The starting design was a 123-residue nanobody modelled against putative selenoprotein W 2a from Amblyomma.

Target sequence: MRLRPRFEDLKRRILAKVPHATVTGATGRTRSFEVEINGVAVYSKLKNDRFPNFEEVVTRVLEASEGKPVQPVTGTQ

Starting nanobody: QVKLEESGGGSVQAGGSLRLSCAASGHISSDYAIGWFRQVPGKEREGVARIRWSDGSTWYADSVRDRFTISQDNAKNTVYLQMNSLKLEDTAIYYCTLGRAGPVVILLDNAVWGQGTQVTVSS

The two are predicted to dock like this:
């Protein structure tokens, strides 16, 4: 399950900057890495065929936690 | 805009069962998922279960796997969470949420949270 290590890495990075975030995901049989913040879709691995840039995801989470509009993640890694 | 209403909470002894309902008003497009989160006051919120509207695929937190079952009834526009073999640690306020069926869900304190439904498990 190649997605679980990626999810755990992303979760760790998010919580380091936004400790009160609730991060839930990719521990089952899904083959996708689709990311949403406060119900807003921000990245689709299905569409991009690559993982998102994790530091950009963290940035969008931090911005949203500060009350800014949720912005998409455009970078890949 | 889809609105969600939780119901079915209550008190039950450990080992018992409850069924929660999440009724949606409005159209649910195929790329949505409906999920359950729970929170014990003073503790972090955690995801419980999700179901994708289009194909019924499910996700469960490890702590509830094999005890809870999420299902949908398209005719009633409703998602159910069947909670069996309940434990003291399942005591929480349960919220249903609308998401984009992605497996990675990030919810922040400033997300719109409903009122929830209280589940209390006693010995």
């Amino acid at each position: 399950m190649r997605l679980r290590p990626r999810f755990e890495d992303l979760k760790r990075r998010i919580l380091a900057k936004v400790p009160h975030a609730t991060v839930t995901g990719a521990t089952g049989r899904t083959r996708s890495f689709e990311v949403e913040i406060n119900g807003v879709a921000v990245y689709s691995k299905l569409k991009n065929d690559r993982f998102p840039n994790f530091e950009e995801v963290v940035t969008r989470v931090l911005e949203a936690s500060e009350g800014k509009p949720v912005q998409p993640v455009t970078g890949t890694q | 805009q889809v609105k969600l209403e939780e119901s079915g909470g209550g008190s039950v002894q450990a080992g018992g069962s409850l069924r929660l309902s999440c009724a949606a008003s409005g159209h649910i497009s195929s790329d949505y998922a409906i999920g359950w989160f729970r929170q014990v006051p003073g503790k972090e919120r955690e995801g419980v279960a999700r179901i994708r509207w289009s194909d019924g695929s499910t996700w469960y937190a490890d702590s509830v796997r094999d005890r809870f079952t999420i299902s949908q009834d398209n005719a009633k526009n409703t998602v159910y969470l069947q909670m069996n073999s309940l434990k003291l640690e399942d005591t929480a306020i349960y919220y249903c949420t609308l998401g984009r069926a992605g497996p990675v869900v990030i919810l922040l304190d400033n997300a719109v949270w409903g009122q929830g439904t209280q589940v209390t498990v006693s010995s």

Its CDR3 loop lay between two target strands, hydrogen-bonding backbone to backbone with Thr22, Thr24 and Ala26 on one side and Glu34, Glu36 and the nearby Asn38 on the other. The binder's Val104, Ile106 and Leu108 pointed into a largely hydrophobic surface formed by the target's strands and helices. Numbering is sequential along each chain and follows no antibody scheme.

All structures and outcomes here were computed, so each change in binding is a prediction and none is a measurement. A script made each mutant by editing the best nanobody so far, called the template.

The first mutant combined Arg50→Lys, Gly102→Val and Ile106→Arg. Arg50 had grazed target Thr24, Gly102 had skimmed target Glu34 and Glu36, and Ile106 had nestled among target Ile14, Val23, Ile37 and Val61. The mutant underperformed badly in silico and could not be placed reliably. A charge in that hydrophobic pocket was a likely problem, though the edits were not separated.

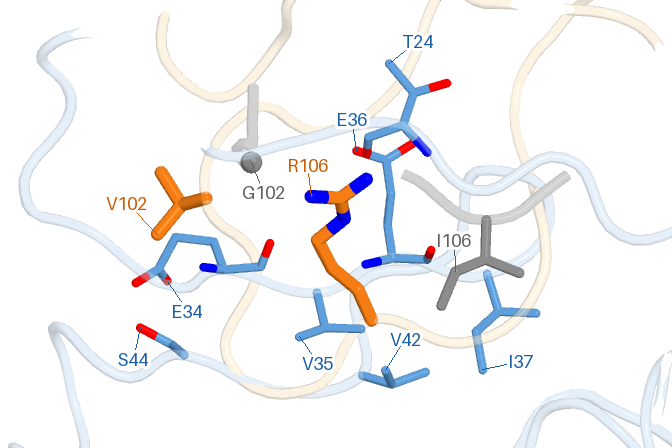
Ile106→Arg and Gly102→Val laid onto the earlier pose near target Glu34, Val35, Glu36 and Ile37, with old side chains gray, new ones orange and target residues blue. The close-ups each come from a single predicted structure, whose polar contacts are dashed; the text goes by what most predictions agree on, which may be fewer bonds.

Next came Trp59→Tyr, Ala101→Tyr and Asp109→Lys. In CDR2, Trp59 had rested on target Thr24 and hydrogen-bonded to the Gly25 backbone, while Ala101 and Asp109 had brushed target Glu36 and His20, respectively. The combination was predicted to be deleterious. No dependable pose emerged to show which edit mattered.

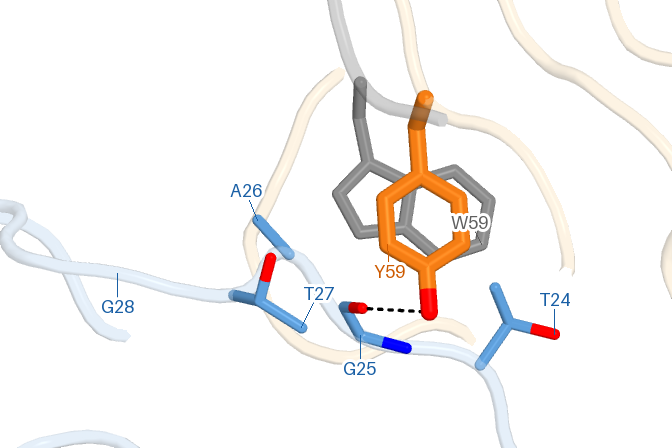
Trp59→Tyr beside target Thr24, Gly25 and Ala26.

Gly99→Leu, Pro103→Gly and Val105→Thr all fell in CDR3. Gly99 had hardly reached target Glu36, Pro103 had leaned on target Ser32 and Glu34, and Val105 had lain against Glu36. This mutant outperformed the start by a wide margin in silico and became the template.

Leu99 now covered target Thr24, and positions 103 and 105 kept their backbone bonds while shedding their packing. Binder Tyr32 gained a hydrogen bond to target Glu36 and binder Arg50 one to the target's Gly25 backbone, although binder Arg100 lost its backbone bond to Glu36. A more flexible loop and more polar surroundings for that glutamate may have helped, but the credit belonged to the set.

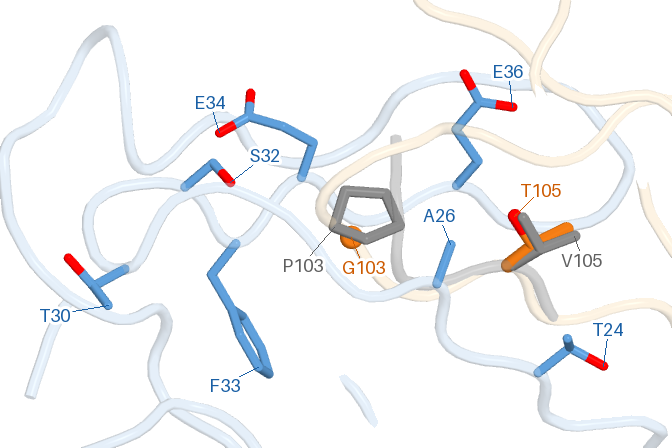
Pro103→Gly and Val105→Thr among target Thr24, Ala26, Glu34 and Glu36.

Arg100→Pro replaced a side chain that lay across target Glu34 and Glu36 and formed a salt bridge with Glu34. It underperformed the new template in silico. Proline still touched both glutamates, which suggested that the missing positive charge was the cost.

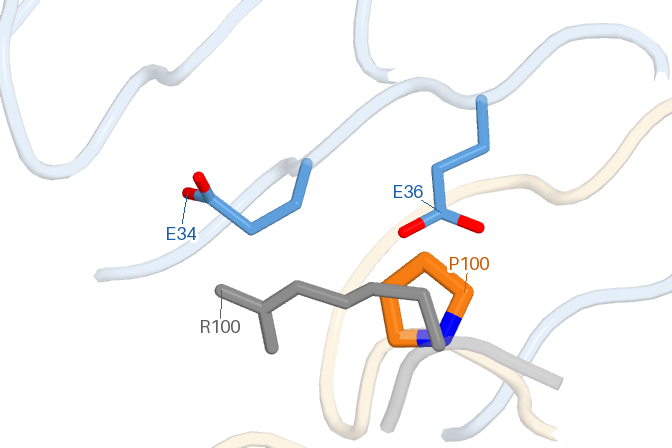
Arg100→Pro facing target Glu34 and Glu36.

Ala101→Ser added a hydroxyl to a CDR3 residue that had only grazed target Ala26. The edit was predicted to be beneficial and joined the template. Serine made glancing contact with target Ala26, Thr27, Gly28 and Glu34. A small polar group may have suited this spot, though no new hydrogen bond explained the gain.

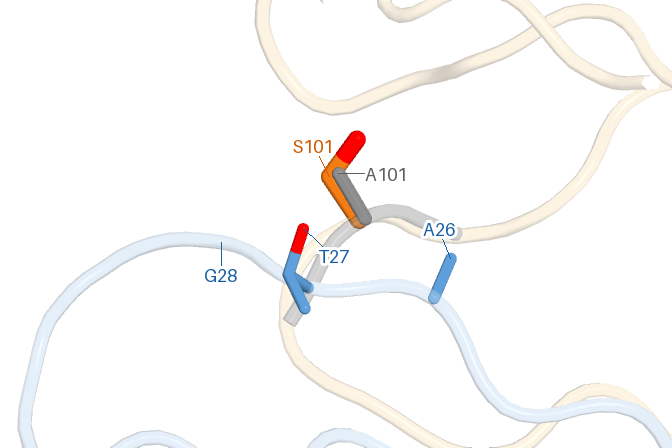
Ala101→Ser near target Ala26, Thr27 and Gly28.

Gly103→Ser, Val104→Phe and Thr105→Ser changed consecutive residues. Gly103 and Thr105 had bonded to the backbone of target Ala26 and Thr24, and Val104 had met target Phe7 and Phe33. In silico, the mutant underperformed. The backbone bonds survived and phenylalanine reached further, to target Leu10, Lys11 and Ile14, but binder Tyr32 and Arg52 lost hydrogen bonds to target Glu36 and Thr27. Extra bulk may have shifted the neighbouring loops.

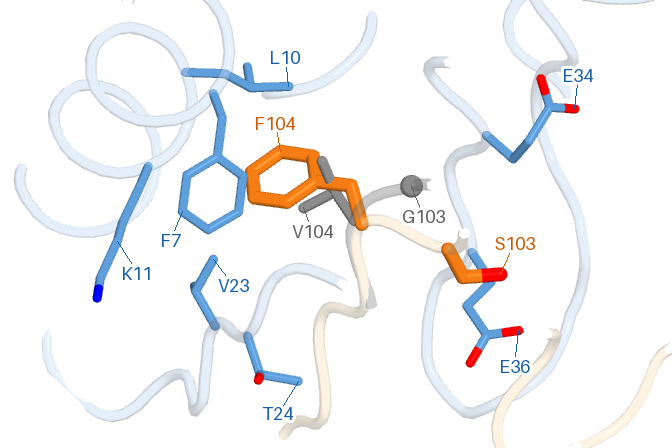
Val104→Phe and Gly103→Ser with target Phe7, Leu10, Lys11 and Glu36.

Val104→Met, Ile106→Leu and Leu108→Tyr reshaped the loop's hydrophobic face. Val104 had touched target Phe7 and Phe33, Ile106 had filled its pocket, and Leu108 had sat against target Ala21, Asn38, Ala64 and Ser65. The set was predicted to be strongly deleterious, with no trustworthy placement. Shape probably mattered here as well as hydrophobicity.

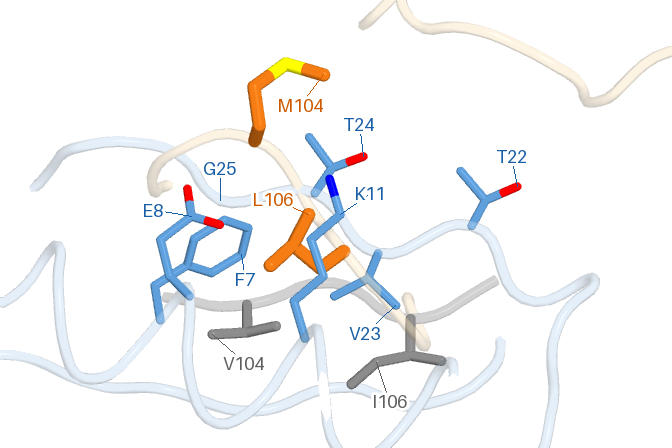
Ile106→Leu and Val104→Met overlaid on the earlier pose near target Phe7, Lys11 and Val23.

Arg100→Tyr put an aromatic ring in place of the salt-bridge partner of target Glu34. It underperformed the template heavily in silico. Tyrosine still lay against both glutamates, but binder Gly102 lost its backbone bond to target Ala26, and binder Arg52 a hydrogen bond to target Thr27. As with proline, contact without charge seemed insufficient.

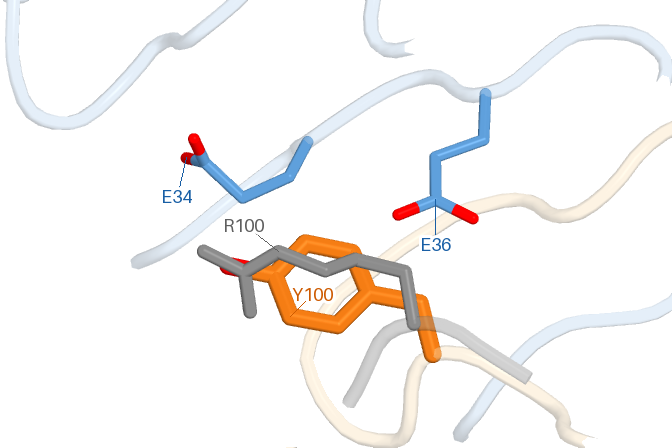
Arg100→Tyr beside target Glu34 and Glu36.

Another mutant carried Gly102→Leu, Thr105→Ile and Ile106→Thr. Gly102's backbone had bonded to target Ala26, Thr27, Ser32, Phe33 and Glu34, Thr105 had paired with target Thr24, and Ile106 had occupied the hydrophobic pocket. The predicted effect was severely deleterious, and the pose was uncertain. Crowding at the glycine and a polar group in the pocket were both plausible causes.

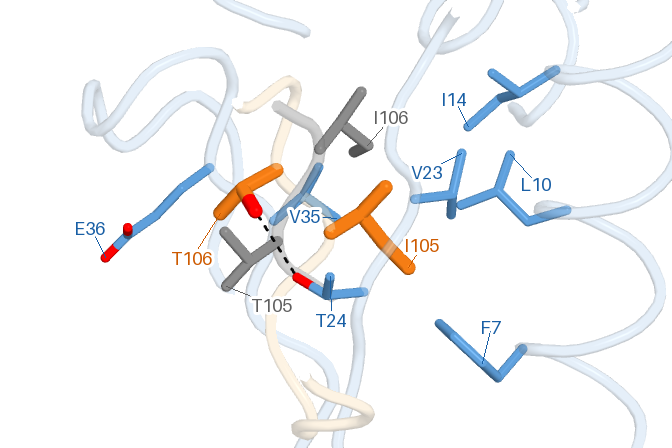
Ile106→Thr and Thr105→Ile among target Ile14, Val23, Thr24 and Glu36.

Asp109→Leu altered a CDR3 residue that scarcely met target His20. This single edit was predicted to be strongly deleterious and left no convincing pose. So faint a contact did not explain the result. Aspartate may have supported the loop's shape or suited a position open to water.

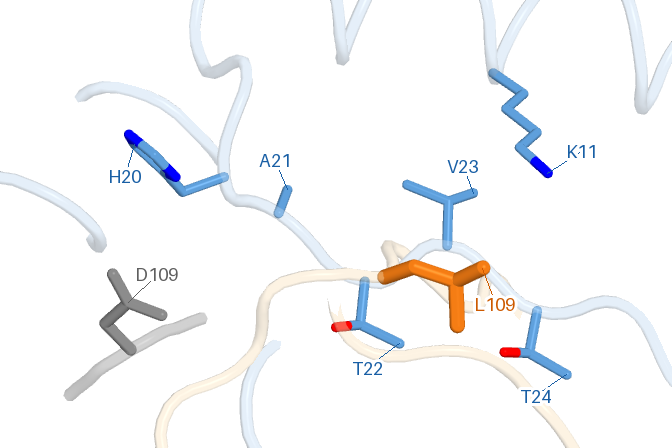
Asp109→Leu laid onto the earlier pose near target His20, Ala21 and Thr22.

Gly103→Ala, Leu107→Lys and Asp109→Ala came together. Gly103 and Leu107 had paired with the backbone of target Ala26 and Thr22, with Asp109 just reaching target His20. The mutant greatly underperformed in silico. Both backbone bonds remained and Ala103 touched target Glu34, but Ala109 had no steady partner, and binder Tyr32 and Arg100 lost contacts with target Glu36. The loop may have settled differently.

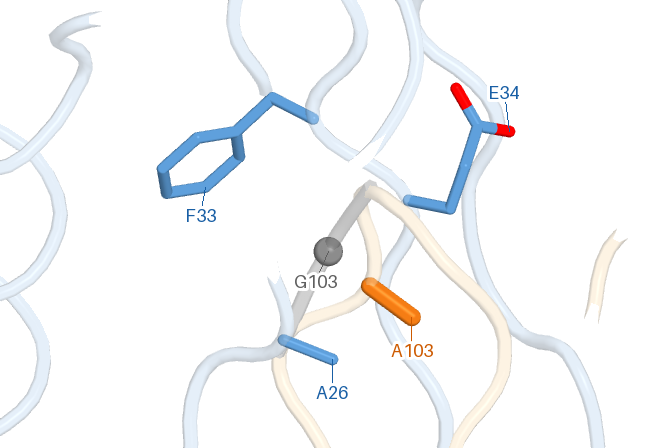
Gly103→Ala with target Ala26, Phe33 and Glu34.

Leu107→Ile moved the branch point of a residue whose contact was a backbone bond to target Thr22. It was predicted to be highly deleterious. That bond persisted, and binder Arg100 even gained a salt bridge to target Glu36, while binder Tyr32 stopped resting against it. These shifts did not account for so large a drop, though branching beside the backbone might have strained the loop.

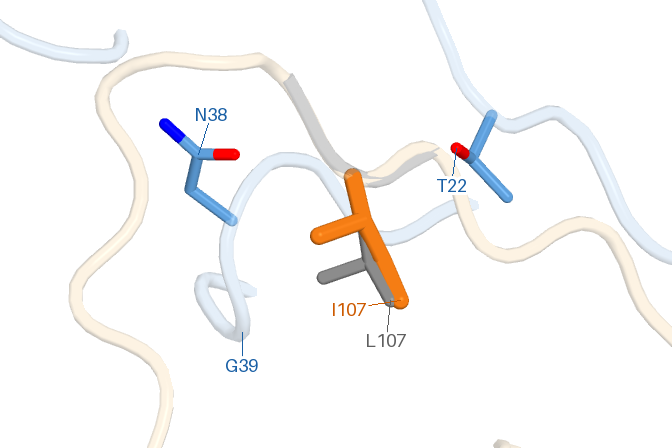
Leu107→Ile near target Thr22, Asn38 and Gly39.

In CDR2, Arg52→Lys exchanged a residue that hydrogen-bonded to both the backbone and side chain of target Thr27. The mutant underperformed in silico. Lysine kept the charge but only brushed Thr27, suggesting that arginine's reach and forked hydrogen-bonding group were what counted.

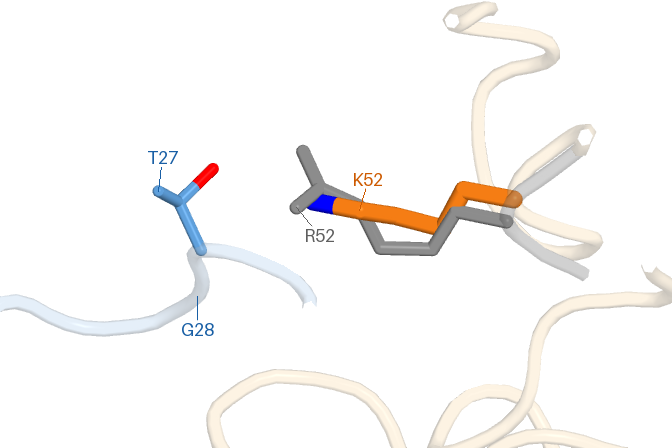
Arg52→Lys beside target Thr27 and Gly28.

Tyr32→Arg, Arg52→Ala and Asp109→Ser spanned all three CDRs. Tyr32 had leaned on and hydrogen-bonded to target Glu36, Arg52 had held target Thr27, and Asp109 had skimmed target His20. Together the edits were predicted to be deleterious. Arg32 formed a salt bridge with Glu36, but Ala52 and Ser109 made no lasting contact. The new charge pair apparently could not offset the losses.

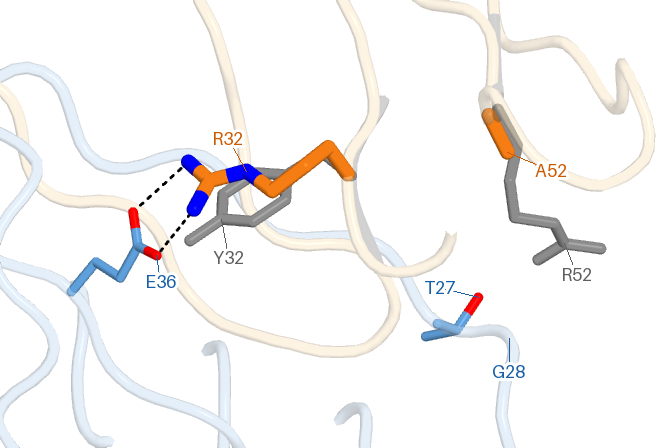
Tyr32→Arg and Arg52→Ala with target Thr27, Gly28 and Glu36.

Thr105→Asn, Asp109→Val and Ala111→Leu followed. The original residues had, in turn, paired with target Thr24, grazed target His20 and rested on target Asn38. In silico this mutant underperformed sharply, and its placement was unreliable. Losing Asp109 was one suspect, given the leucine result there, but either other edit could have contributed.

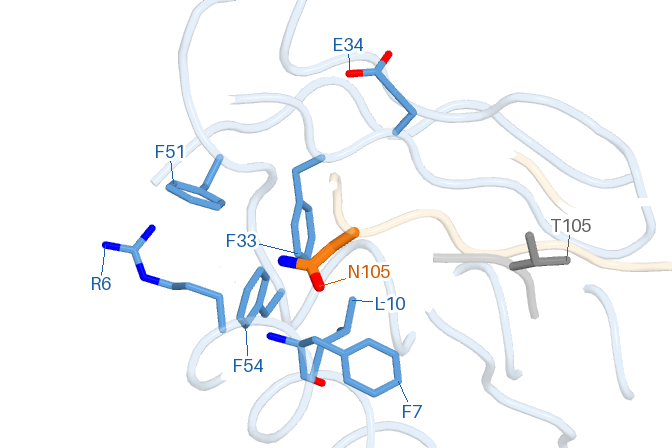
Thr105→Asn overlaid on the earlier pose, with target Phe7, Leu10, Phe33 and Glu34.

Tyr32→Gln, Arg50→Asp and Leu99→Glu changed residues that had, respectively, bonded to target Glu36, bonded to the target's Gly25 backbone and covered target Thr24. The trio was predicted to be strongly deleterious. Glu99 hydrogen-bonded to Thr24, but Gln32 found no steady partner and Asp50 merely skimmed target Thr27. Added negative charge probably sat poorly near the target's glutamates.

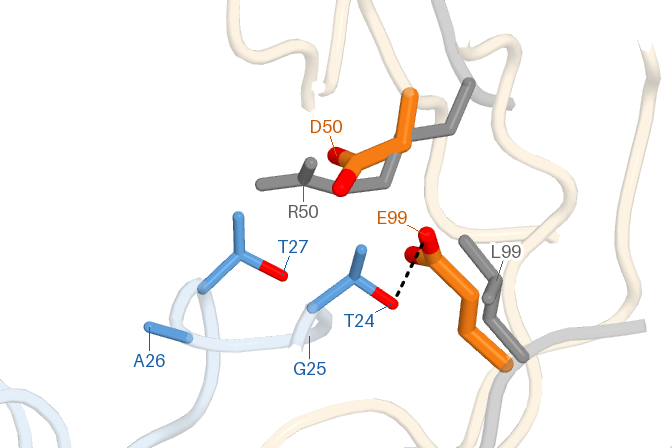
Arg50→Asp and Leu99→Glu along target Thr24, Gly25, Ala26 and Thr27.

Arg100→Leu, Ser101→Tyr and Leu107→Ser were tried as a group. Arg100 had formed the salt bridge to target Glu34, Ser101 had lightly touched the stretch around target Thr27, and Leu107 had paired with target Thr22. The mutant underperformed by a large margin in silico. Leu100 and Tyr101 both engaged target Ala26 and Ser107 kept the pairing, but the salt bridge vanished, and the binder's framework residues Phe37 and Glu44 lost contacts with target Thr22 and His20. Lost charge was again a plausible contributor.

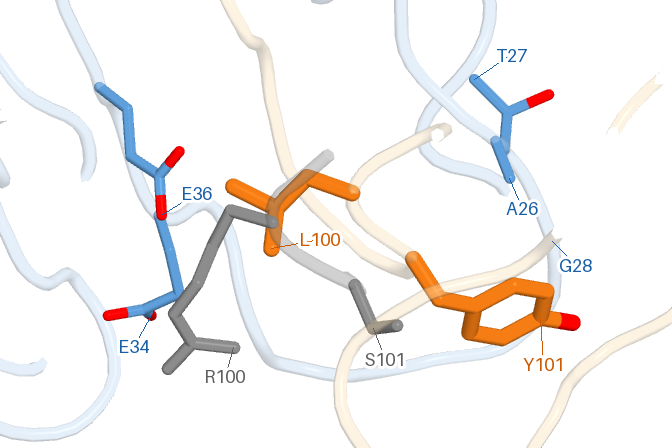
Arg100→Leu and Ser101→Tyr near target Ala26, Thr27, Glu34 and Glu36.

Thr105→Gln lengthened a residue paired with the backbone of target Thr24. The edit was predicted to be severely deleterious. The pairing held, but binder Tyr32 let go of target Glu36 and binder Arg52 lost a hydrogen bond to target Thr27. The longer side chain may have displaced its neighbours.

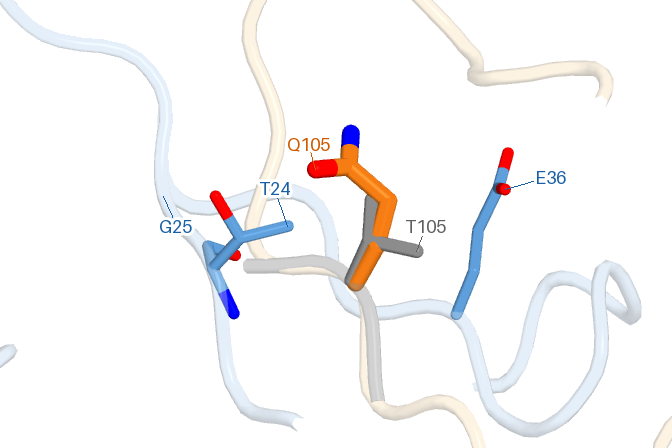
Thr105→Gln with target Thr24, Gly25 and Glu36.

Tyr32→Arg, Ile106→Glu and Leu107→Val replaced a partner of target Glu36, the occupant of the hydrophobic pocket and the residue paired with target Thr22. This mutant underperformed drastically in silico and yielded no credible pose. Burying a carboxylate was probably costly, and valine shared the branching of the isoleucine tried at 107, but neither effect was isolated.

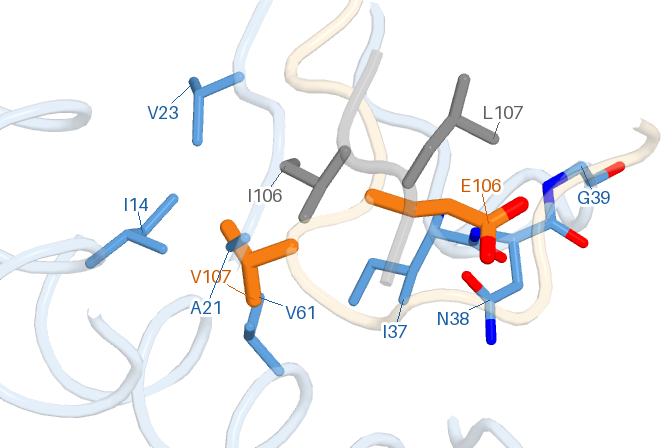
Ile106→Glu and Leu107→Val laid onto the earlier pose among target Ile14, Val23, Ile37 and Val61.

The best design overall carried Gly99→Leu, Ala101→Ser, Pro103→Gly and Val105→Thr. It far outperformed the start in silico, and its interface was predicted with moderate confidence.

Final nanobody: QVKLEESGGGSVQAGGSLRLSCAASGHISSDYAIGWFRQVPGKEREGVARIRWSDGSTWYADSVRDRFTISQDNAKNTVYLQMNSLKLEDTAIYYCTLLRSGGVTILLDNAVWGQGTQVTVSS

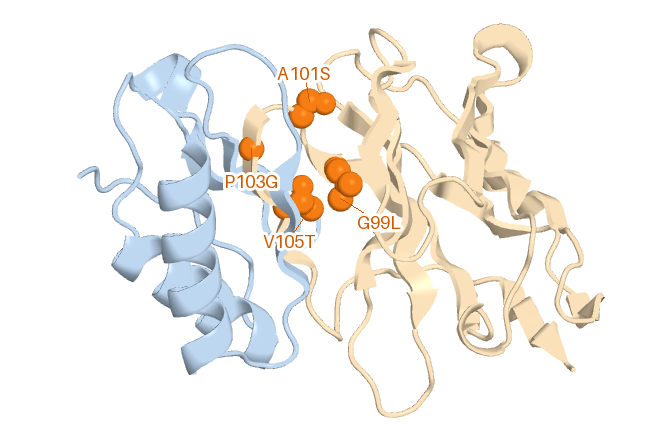
The whole final complex, with the target pale blue, the binder pale orange and side chains that differ from the start as orange spheres.

Against this target, the predictions favored a CDR3 that paired its backbone with both target strands and presented Val104, Ile106 and Leu108 to the hydrophobic surface. Every mutant that changed Ile106 lost its reliable pose, although each carried other edits too. Leading into that stretch, the preferred binder had leucine at 99, serine at 101 and glycines at 102 and 103, with a compact threonine at 105.

Around this core, the predictions favored binder Arg100 and Tyr32 facing target Glu34 and Glu36, and binder Arg50 and Arg52 hydrogen-bonding to target Gly25 and Thr27. They argued against polar or charged groups in the pocket, extra bulk from 102 to 105, and added acids near the target's glutamates. They also favored keeping binder Leu107 and Asp109, whose side chains did little visible work at the interface, yet where single edits carried large predicted costs.